User: The target is an excisionase from Rhizobium: MTSHVLQFTELSYRDRKAVAPMPKLAEGDHLELRIHREGGQLQTLSLPASALAPVEALLDHLLRGERVAVLTEDQELSPTDVSTILGISRPLVVLRMDRGDLPFRYVGKHRRAKLKDVLALKAKLDARQKSLNALADDTEDLIVNHGL
The starting design is a 65-residue minibinder: ESFSDLLRRKLRALKREARREGLPQASAEFSYGGRTYSAWYNARTDRYYFYGTDDIRFALAFELN

Backbone model:
């Protein structure tokens, strides 16, 4: 608990019950936000197509009472947060930081890494695993099909 | 099929894959509306993630319970 920087949000039961469920959006639908200002003004913002999926996902999860965290590419993460994202132990996260595999900075005594760097490392780890799986499959095929 | 239905279907399939294979996580890419997204599931924390792979500007993390 003490090492987490990532924060999750959820709606209270009362707030969730006061709002209708998120309508399901089809491909090609358009979304607008209406903002009712304190001064009585109404402001409307049309969302670009690229924003529809994230907004739908965010609202769908929140209105179902699920906990959601929104992360930007500059979001800083603790080694504990990185451990949960990468699926590796916290000591191994710290090792990769100290080796220079994962860029980080100190905030006081605490290590912090940016989401974009964590995702870049994840992509490298996923690609390596795919290559290892492909080699294992090739070896197994030789054994089965060629009498080795 | 809405984006939210597709995402939930992908995330549930990733959880089944991770549990079946004994993996600490599972991930997949998928397309919707001409854009490519990445989703993955962490079996240690029972947390789900997704982000757009064409431009990594943000991601969402979920706890589905």
């Amino acid at each position: 608990m003490t090492s987490h920087v990532l924060q999750f949000t959820e709606l209270s039961y009362r707030d969730r019950k006061a709002v209708a469920p998120m309508p399901k959006l089809a491909e090609g639908d358009h979304l607008e936000l209406r903002i009712h200002r304190e001064g009585g003004q109404l402001q409307t913002l049309s969302l670009p197509a690229s924003a529809l999926a994230p907004v739908e996902a965010l609202l769908d999860h929140l209105l179902r009472g699920e906990r959601v965290a929104v992360l930007t590419e500059d979001q800083e993460l603790s080694p504990t947060d990185v451990s949960t994202i990468l699926g590796i132990s916290r000591p191994l996260v710290v090792l990769r930081m100290d080796r220079g595999d994962l860029p980080f900075r100190y905030v006081g005594k605490h290590r912090r890494a940016k989401l974009k760097d964590v995702l870049a490392l994840k992509a490298k780890l996923d690609a390596r695993q795919k290559s290892l799986n492909a080699l294992a499959d090739d070896t197994e095929d030789l054994i089965v099909n060629h009498g080795l | 099929e809405s984006f939210s239905d597709l995402l939930r279907r992908k995330l549930r399939a990733l959880k089944r894959e991770a549990r079946r294979e004994g993996l600490p996580q599972a991930s997949a890419e998928f397309s919707y509306g001409g854009r490519t997204y990445s989703a993955w599931y962490n079996a240690r924390t029972d947390r789900y993630y997704f982000y757009g792979t064409d431009d990594i500007r943000f991601a969402l993390a979920f706890e589905l319970n």
Where does it sit?

Advisor: The binder's fourth strand pairs with the target strand running from R67 to L71. Its helix lies against target A53, E56, A57 and D60, and its sheet reaches target I85 and L119. All structures and binding outcomes here are computed predictions, not measurements. Each variant is compared with the parent sequence, meaning the best design so far.

User: Do the binder mutations Y32F and F62N reduce affinity for the target?

Advisor: Yes, they reduce predicted affinity, and the variant cannot be placed reliably. In the parent sequence, Y32 in the first strand rests on target E27, and F62 in the fourth covers target H61 and V68. Small, polar asparagine plausibly covers that patch poorly, though neither mutation is tested alone.

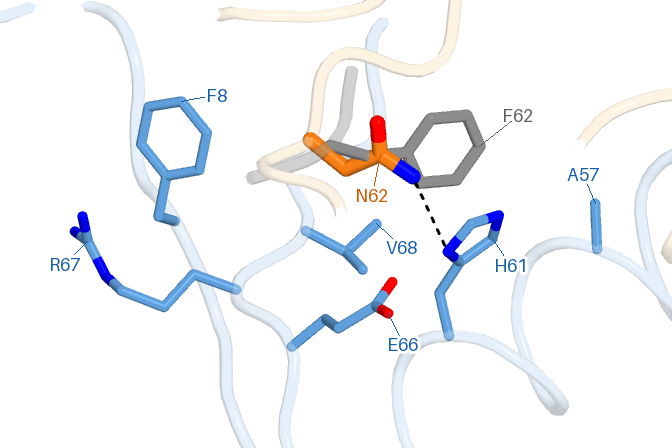
F62N near target H61 and V68, with the old side chain gray, the new one orange and target residues blue. Dashes in these pictures mark polar contacts in a single prediction; the discussion ignores those that don't recur across predictions.

User: Statement: Y32I with E63Q would impair recognition of the target. True?

Advisor: Not true; predicted recognition stays about steady, so the parent sequence stands. I32 lets go of target E27. In the fourth strand, E63 has a salt bridge and backbone pairing with target R67, whereas Q63 only grazes target E66 and R67. Those lost contacts appear dispensable here.

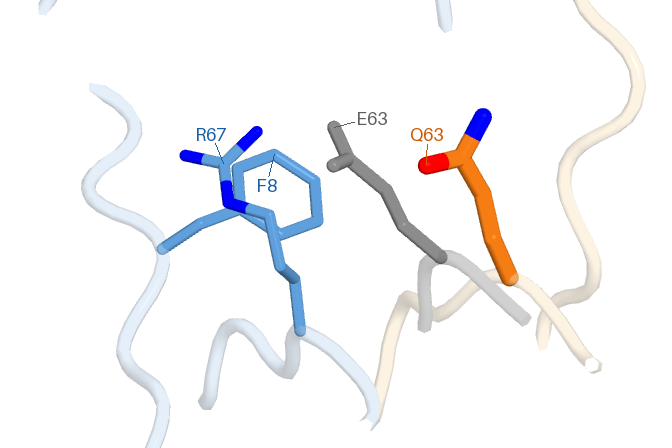
E63Q beside target F8 and R67.

User: Would you expect R47D with A59L to help this binder engage the target?

Advisor: Yes, it is predicted to help greatly, and this becomes the parent sequence. L59 keeps the fourth strand's backbone bond to target L71 and extends into the hydrophobic patch of target L71, I85, L115 and L119. In the third strand, D47 removes a positive charge near target R67, while retaining little contact with target F8. Better burial and less repulsion could both contribute.

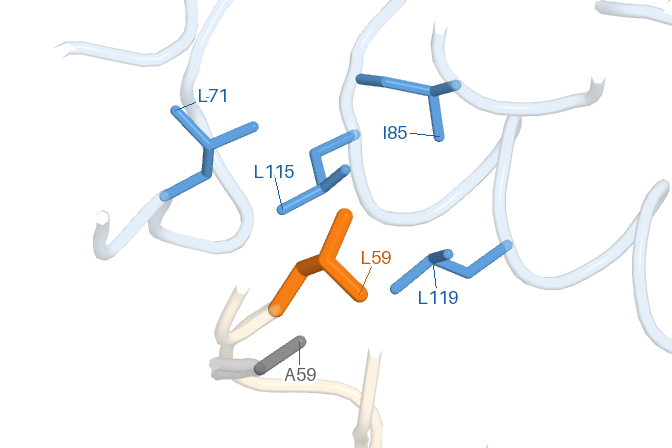
A59L among target L71, I85, L115 and L119.

User: True or false: the D47T, F50I variant would outperform the parent sequence.

Advisor: False, it is predicted to underperform. Position 47 stays peripheral, but F50 in the third strand touches target P54, and I50 finds no lasting partner. Binder R57 also loses its backbone bond to target E73. Removing the ring may shift how the sheet sits.

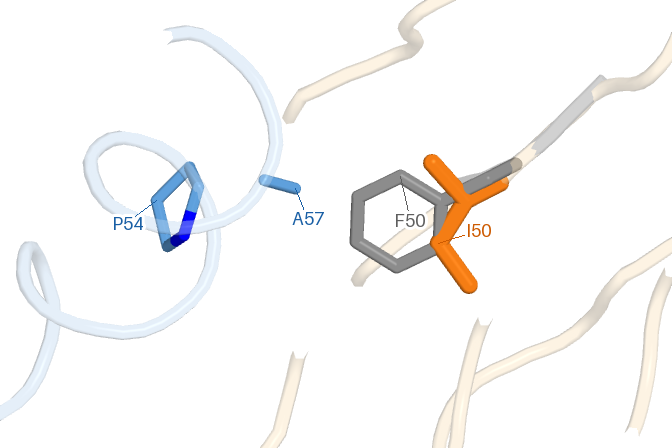
F50I near target P54 and A57.

User: Rate L11E with S38H as a modification to binding.

Advisor: Neutral, by prediction, so neither is kept. Helix position 11, previously without a stable contact, gains a hydrogen bond to target H61. Position 38 in the second strand loses a faint contact with target D126, and binder L59 slips off target L119. Gains and losses may cancel.

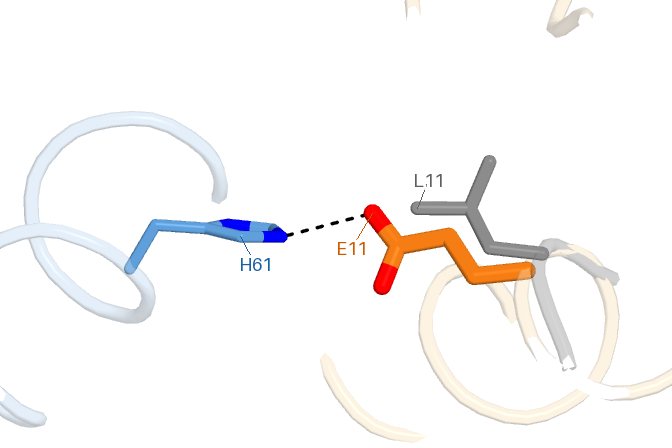
L11E beside target H61.

User: Do Q25M and E63D reduce the binder's affinity?

Advisor: Yes, predicted affinity falls sharply. Q25 in the first strand hydrogen-bonds to target K122 and the backbone of target L86; methionine merely leans on that leucine. D63 keeps the salt bridge to target R67 but leaves target F8, probably because it is shorter. Either loss could matter.

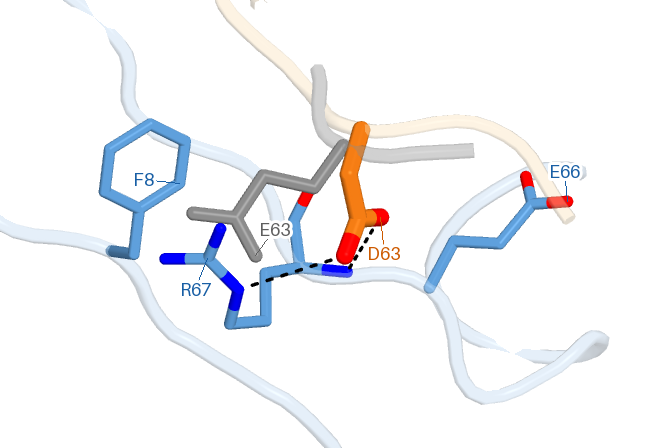
E63D near target F8, E66 and R67.

User: Statement: L59A with L60I would impair recognition. True?

Advisor: True, modelled recognition is severely impaired, and no dependable binding arrangement emerges. Alanine gives up leucine's reach into the target's hydrophobic patch, a likely cost. Isoleucine's branching may also disturb position 60, where leucine lies against target V70.

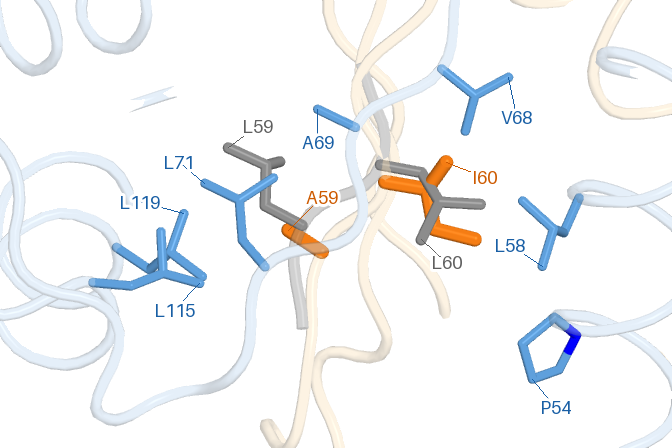
L59A and L60I with target P54, L58, L71, L115 and L119.

User: Would you expect R35K with E63D to help engagement?

Advisor: No, it is expected to hinder engagement badly. In the second strand, K35 touches target S50 just as arginine does. D63 again holds target R67 but loses target F8, and binder W40 again leaves target I85. The repeated pattern casts suspicion on aspartate without isolating it.

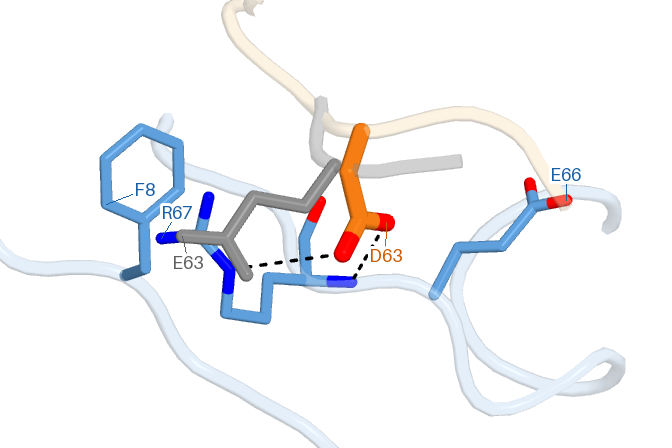
E63D alongside target F8, E66 and R67.

User: True or false: the D47G, F62Y variant would outperform the parent sequence.

Advisor: False, it would fall far behind in predicted binding. Y62 meets target H61 and V68 as phenylalanine does, and G47 loses only faint contacts with target L6 and F8, so these contacts explain little. The added hydroxyl may fit poorly, or glycine may loosen the third strand.

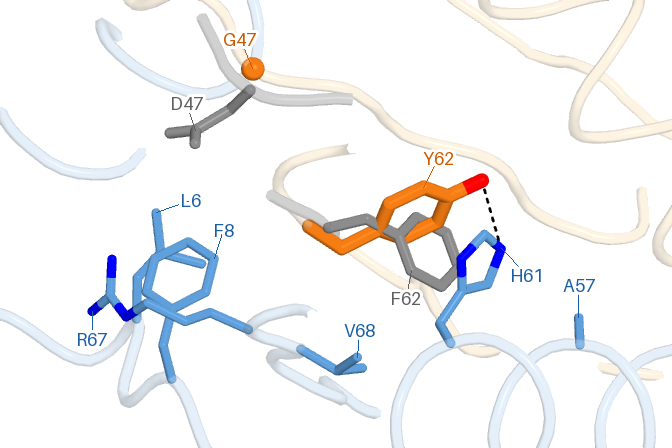
F62Y and D47G with target L6, F8, H61 and V68.

User: Rate L11E together with E63Q.

Advisor: Beneficial, by prediction, and both enter the parent sequence. E11 adds its hydrogen bond to target H61, which binder L7 now touches too. Q63 trades the salt bridge with target R67 for a hydrogen bond, keeping the backbone pairing and contact with target F8. Each mutation appears earlier in a neutral pair, so either those partners mask a gain or these two work together.

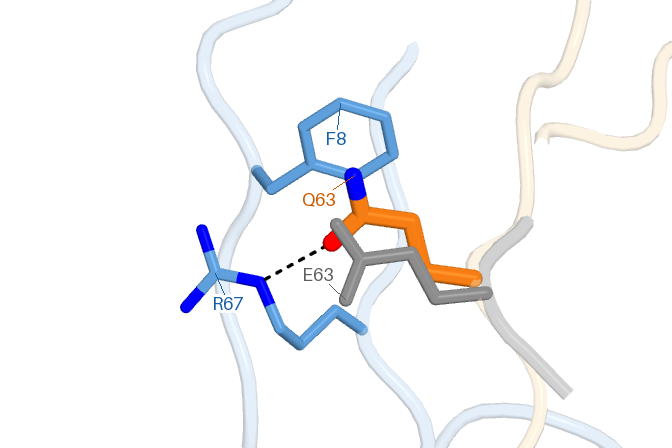
E63Q next to target F8 and R67.

User: Do S4A and I56P reduce affinity?

Advisor: No, they raise predicted affinity, and both are carried forward. A4 loses serine's side-chain hydrogen bond to target E56 but keeps the backbone bond and still nestles against target E56 and D60. In a loop, P56 largely gives up isoleucine's contact with target L119, while binder R57 settles against target E73. Alanine may stabilize the helix, and proline may stiffen the loop.

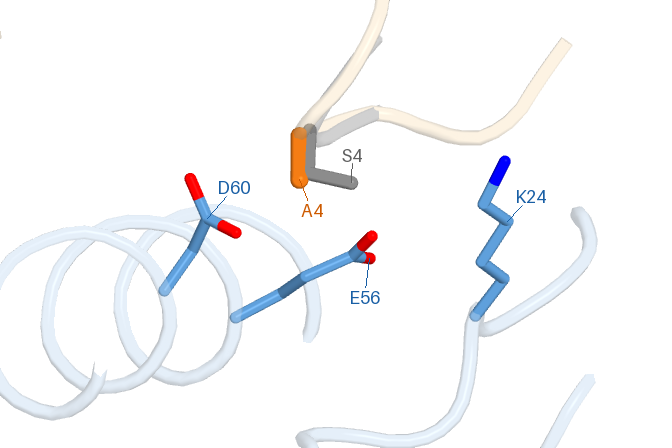
S4A near target K24, E56 and D60.

User: Statement: A28V with Y49F would impair recognition. True?

Advisor: Not true; computed recognition hardly moves, and neither is kept. Position 28 in the first strand has no lasting target contact either way. In the third strand, F49 loses tyrosine's hydrogen bond to the target T84 backbone and its contact with target L6, but lies against target T84 and I85. The ring seems sufficient here.

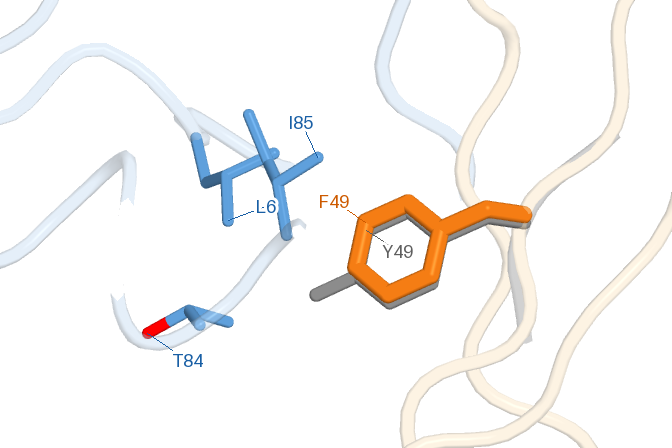
Y49F beside target L6, T84 and I85.

User: Would you expect P24R with S38H to help engagement?

Advisor: No, it is predicted to hinder engagement strongly. Before and after, loop position 24 only skims target G87, and position 38 skims target D126. Binder R57 loses a salt bridge to target E73, but the contacts hardly explain so large a drop. Losing proline's rigidity may contribute.

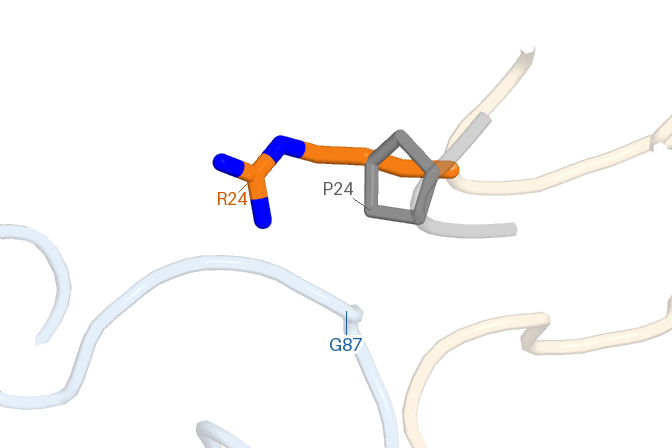
P24R near target G87.

User: True or false: the E11Q, L59F variant would outperform the parent sequence.

Advisor: False, it is expected to underperform. Q11 still hydrogen-bonds to target H61, and F59 touches target L71 as well as leucine's current partners, target I85, L115 and L119. However, binder S27 loses its hydrogen bond to target K122, and binder R57 its salt bridge. The ring may be too bulky, or the charge at position 11 may matter.

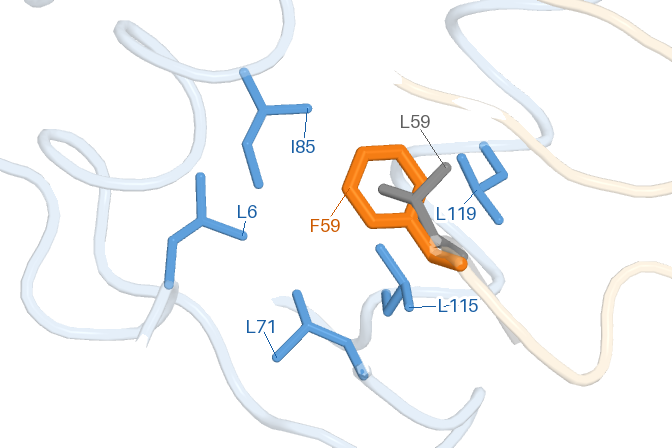
L59F among target L6, L71, I85, L115 and L119.

User: Rate T36S with Y49F.

Advisor: Most likely neutral for predicted binding, so the parent sequence stays. Neither residue at position 36, in the second strand, engages the target. F49 again forfeits the hydrogen bond while its ring contacts target L6, T84 and I85, which may compensate.

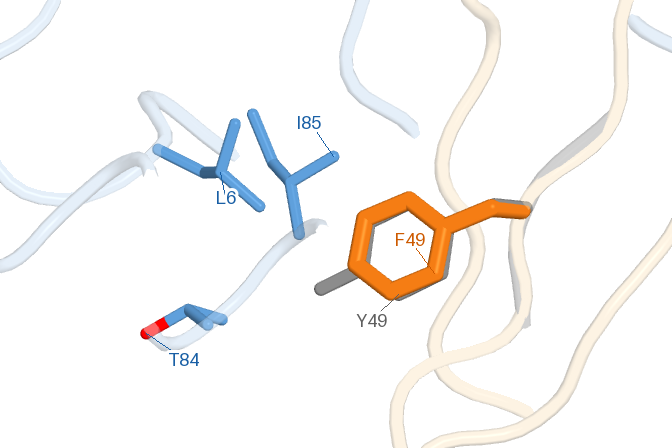
Y49F with target L6, T84 and I85.

User: Do P24R and D47T reduce affinity?

Advisor: No, they leave predicted affinity about as it is, and neither is adopted. Both positions remain marginal, R24 by target G87 and T47 by target F8. Binder R57 loses its salt bridge here too, so neither that loss nor P24R is always costly.

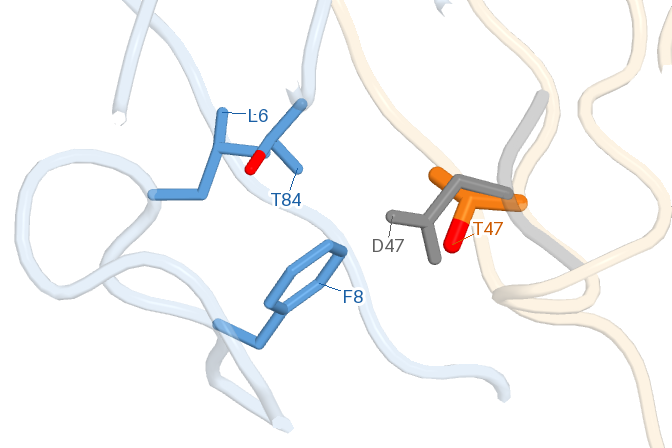
D47T near target L6, F8 and T84.

User: Statement: P24R with Y49F would impair recognition. True?

Advisor: True, predicted recognition is greatly impaired. R24 brushes target I88 instead of G87, and F49 loses its hold on target L6 and its bond to target T84. Hydrogen bonds from binder A4 to target E56 and binder S27 to target K122 also vanish. Each mutation is tolerated in another pairing, so small disturbances may compound.

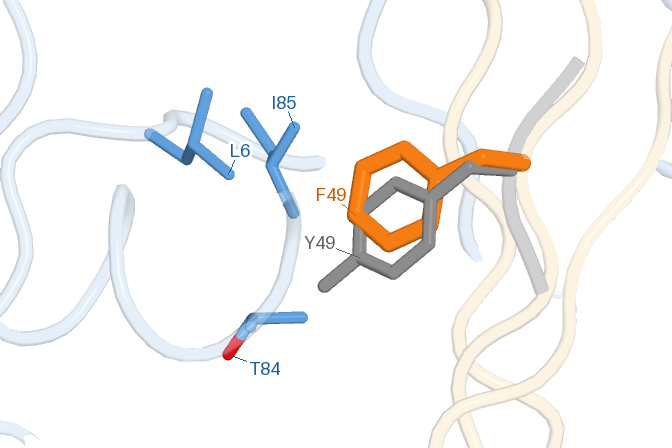
Y49F alongside target L6, T84 and I85.

User: Which design comes out best overall?

Advisor: The one carrying S4A, L11E, R47D, I56P, A59L and E63Q, predicted to bind far better than the start: ESFADLLRRKERALKREARREGLPQASAEFSYGGRTYSAWYNARTDDYYFYGTDDPRFLLAFQLN

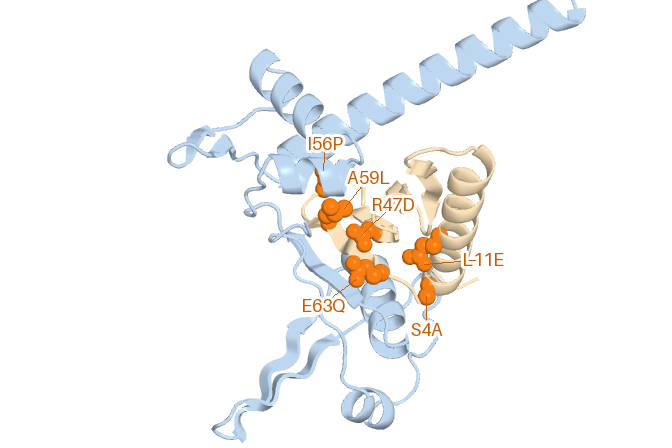
The final complex, with the target pale blue, the binder pale orange and side chains that differ from the start as orange spheres.

User: What does this target want from a binder?

Advisor: The predictions favor a binder strand, positions 59 to 63, paired with the backbone of target L71, A69 and R67. Along it, they favor leucine at 59 for the hydrophobic patch, leucine at 60 against target V70, phenylalanine at 62 over target H61 and V68, and glutamine or glutamate at 63, long enough to reach target F8 while bonding to target R67.

Around that strand, the favored binder has E11 and Q25 for hydrogen bonds, aromatic rings at 49 and 50, A4 in the helix, P56 in the loop, and no positive charge at 47 near target R67.

The predictions argue against alanine or phenylalanine at 59, asparagine or tyrosine at 62, and aspartate at 63, and they make P24R look risky. Because every mutation comes paired with another, these preferences are inferences, and partners such as Q25M, D47G and L60I may share the blame.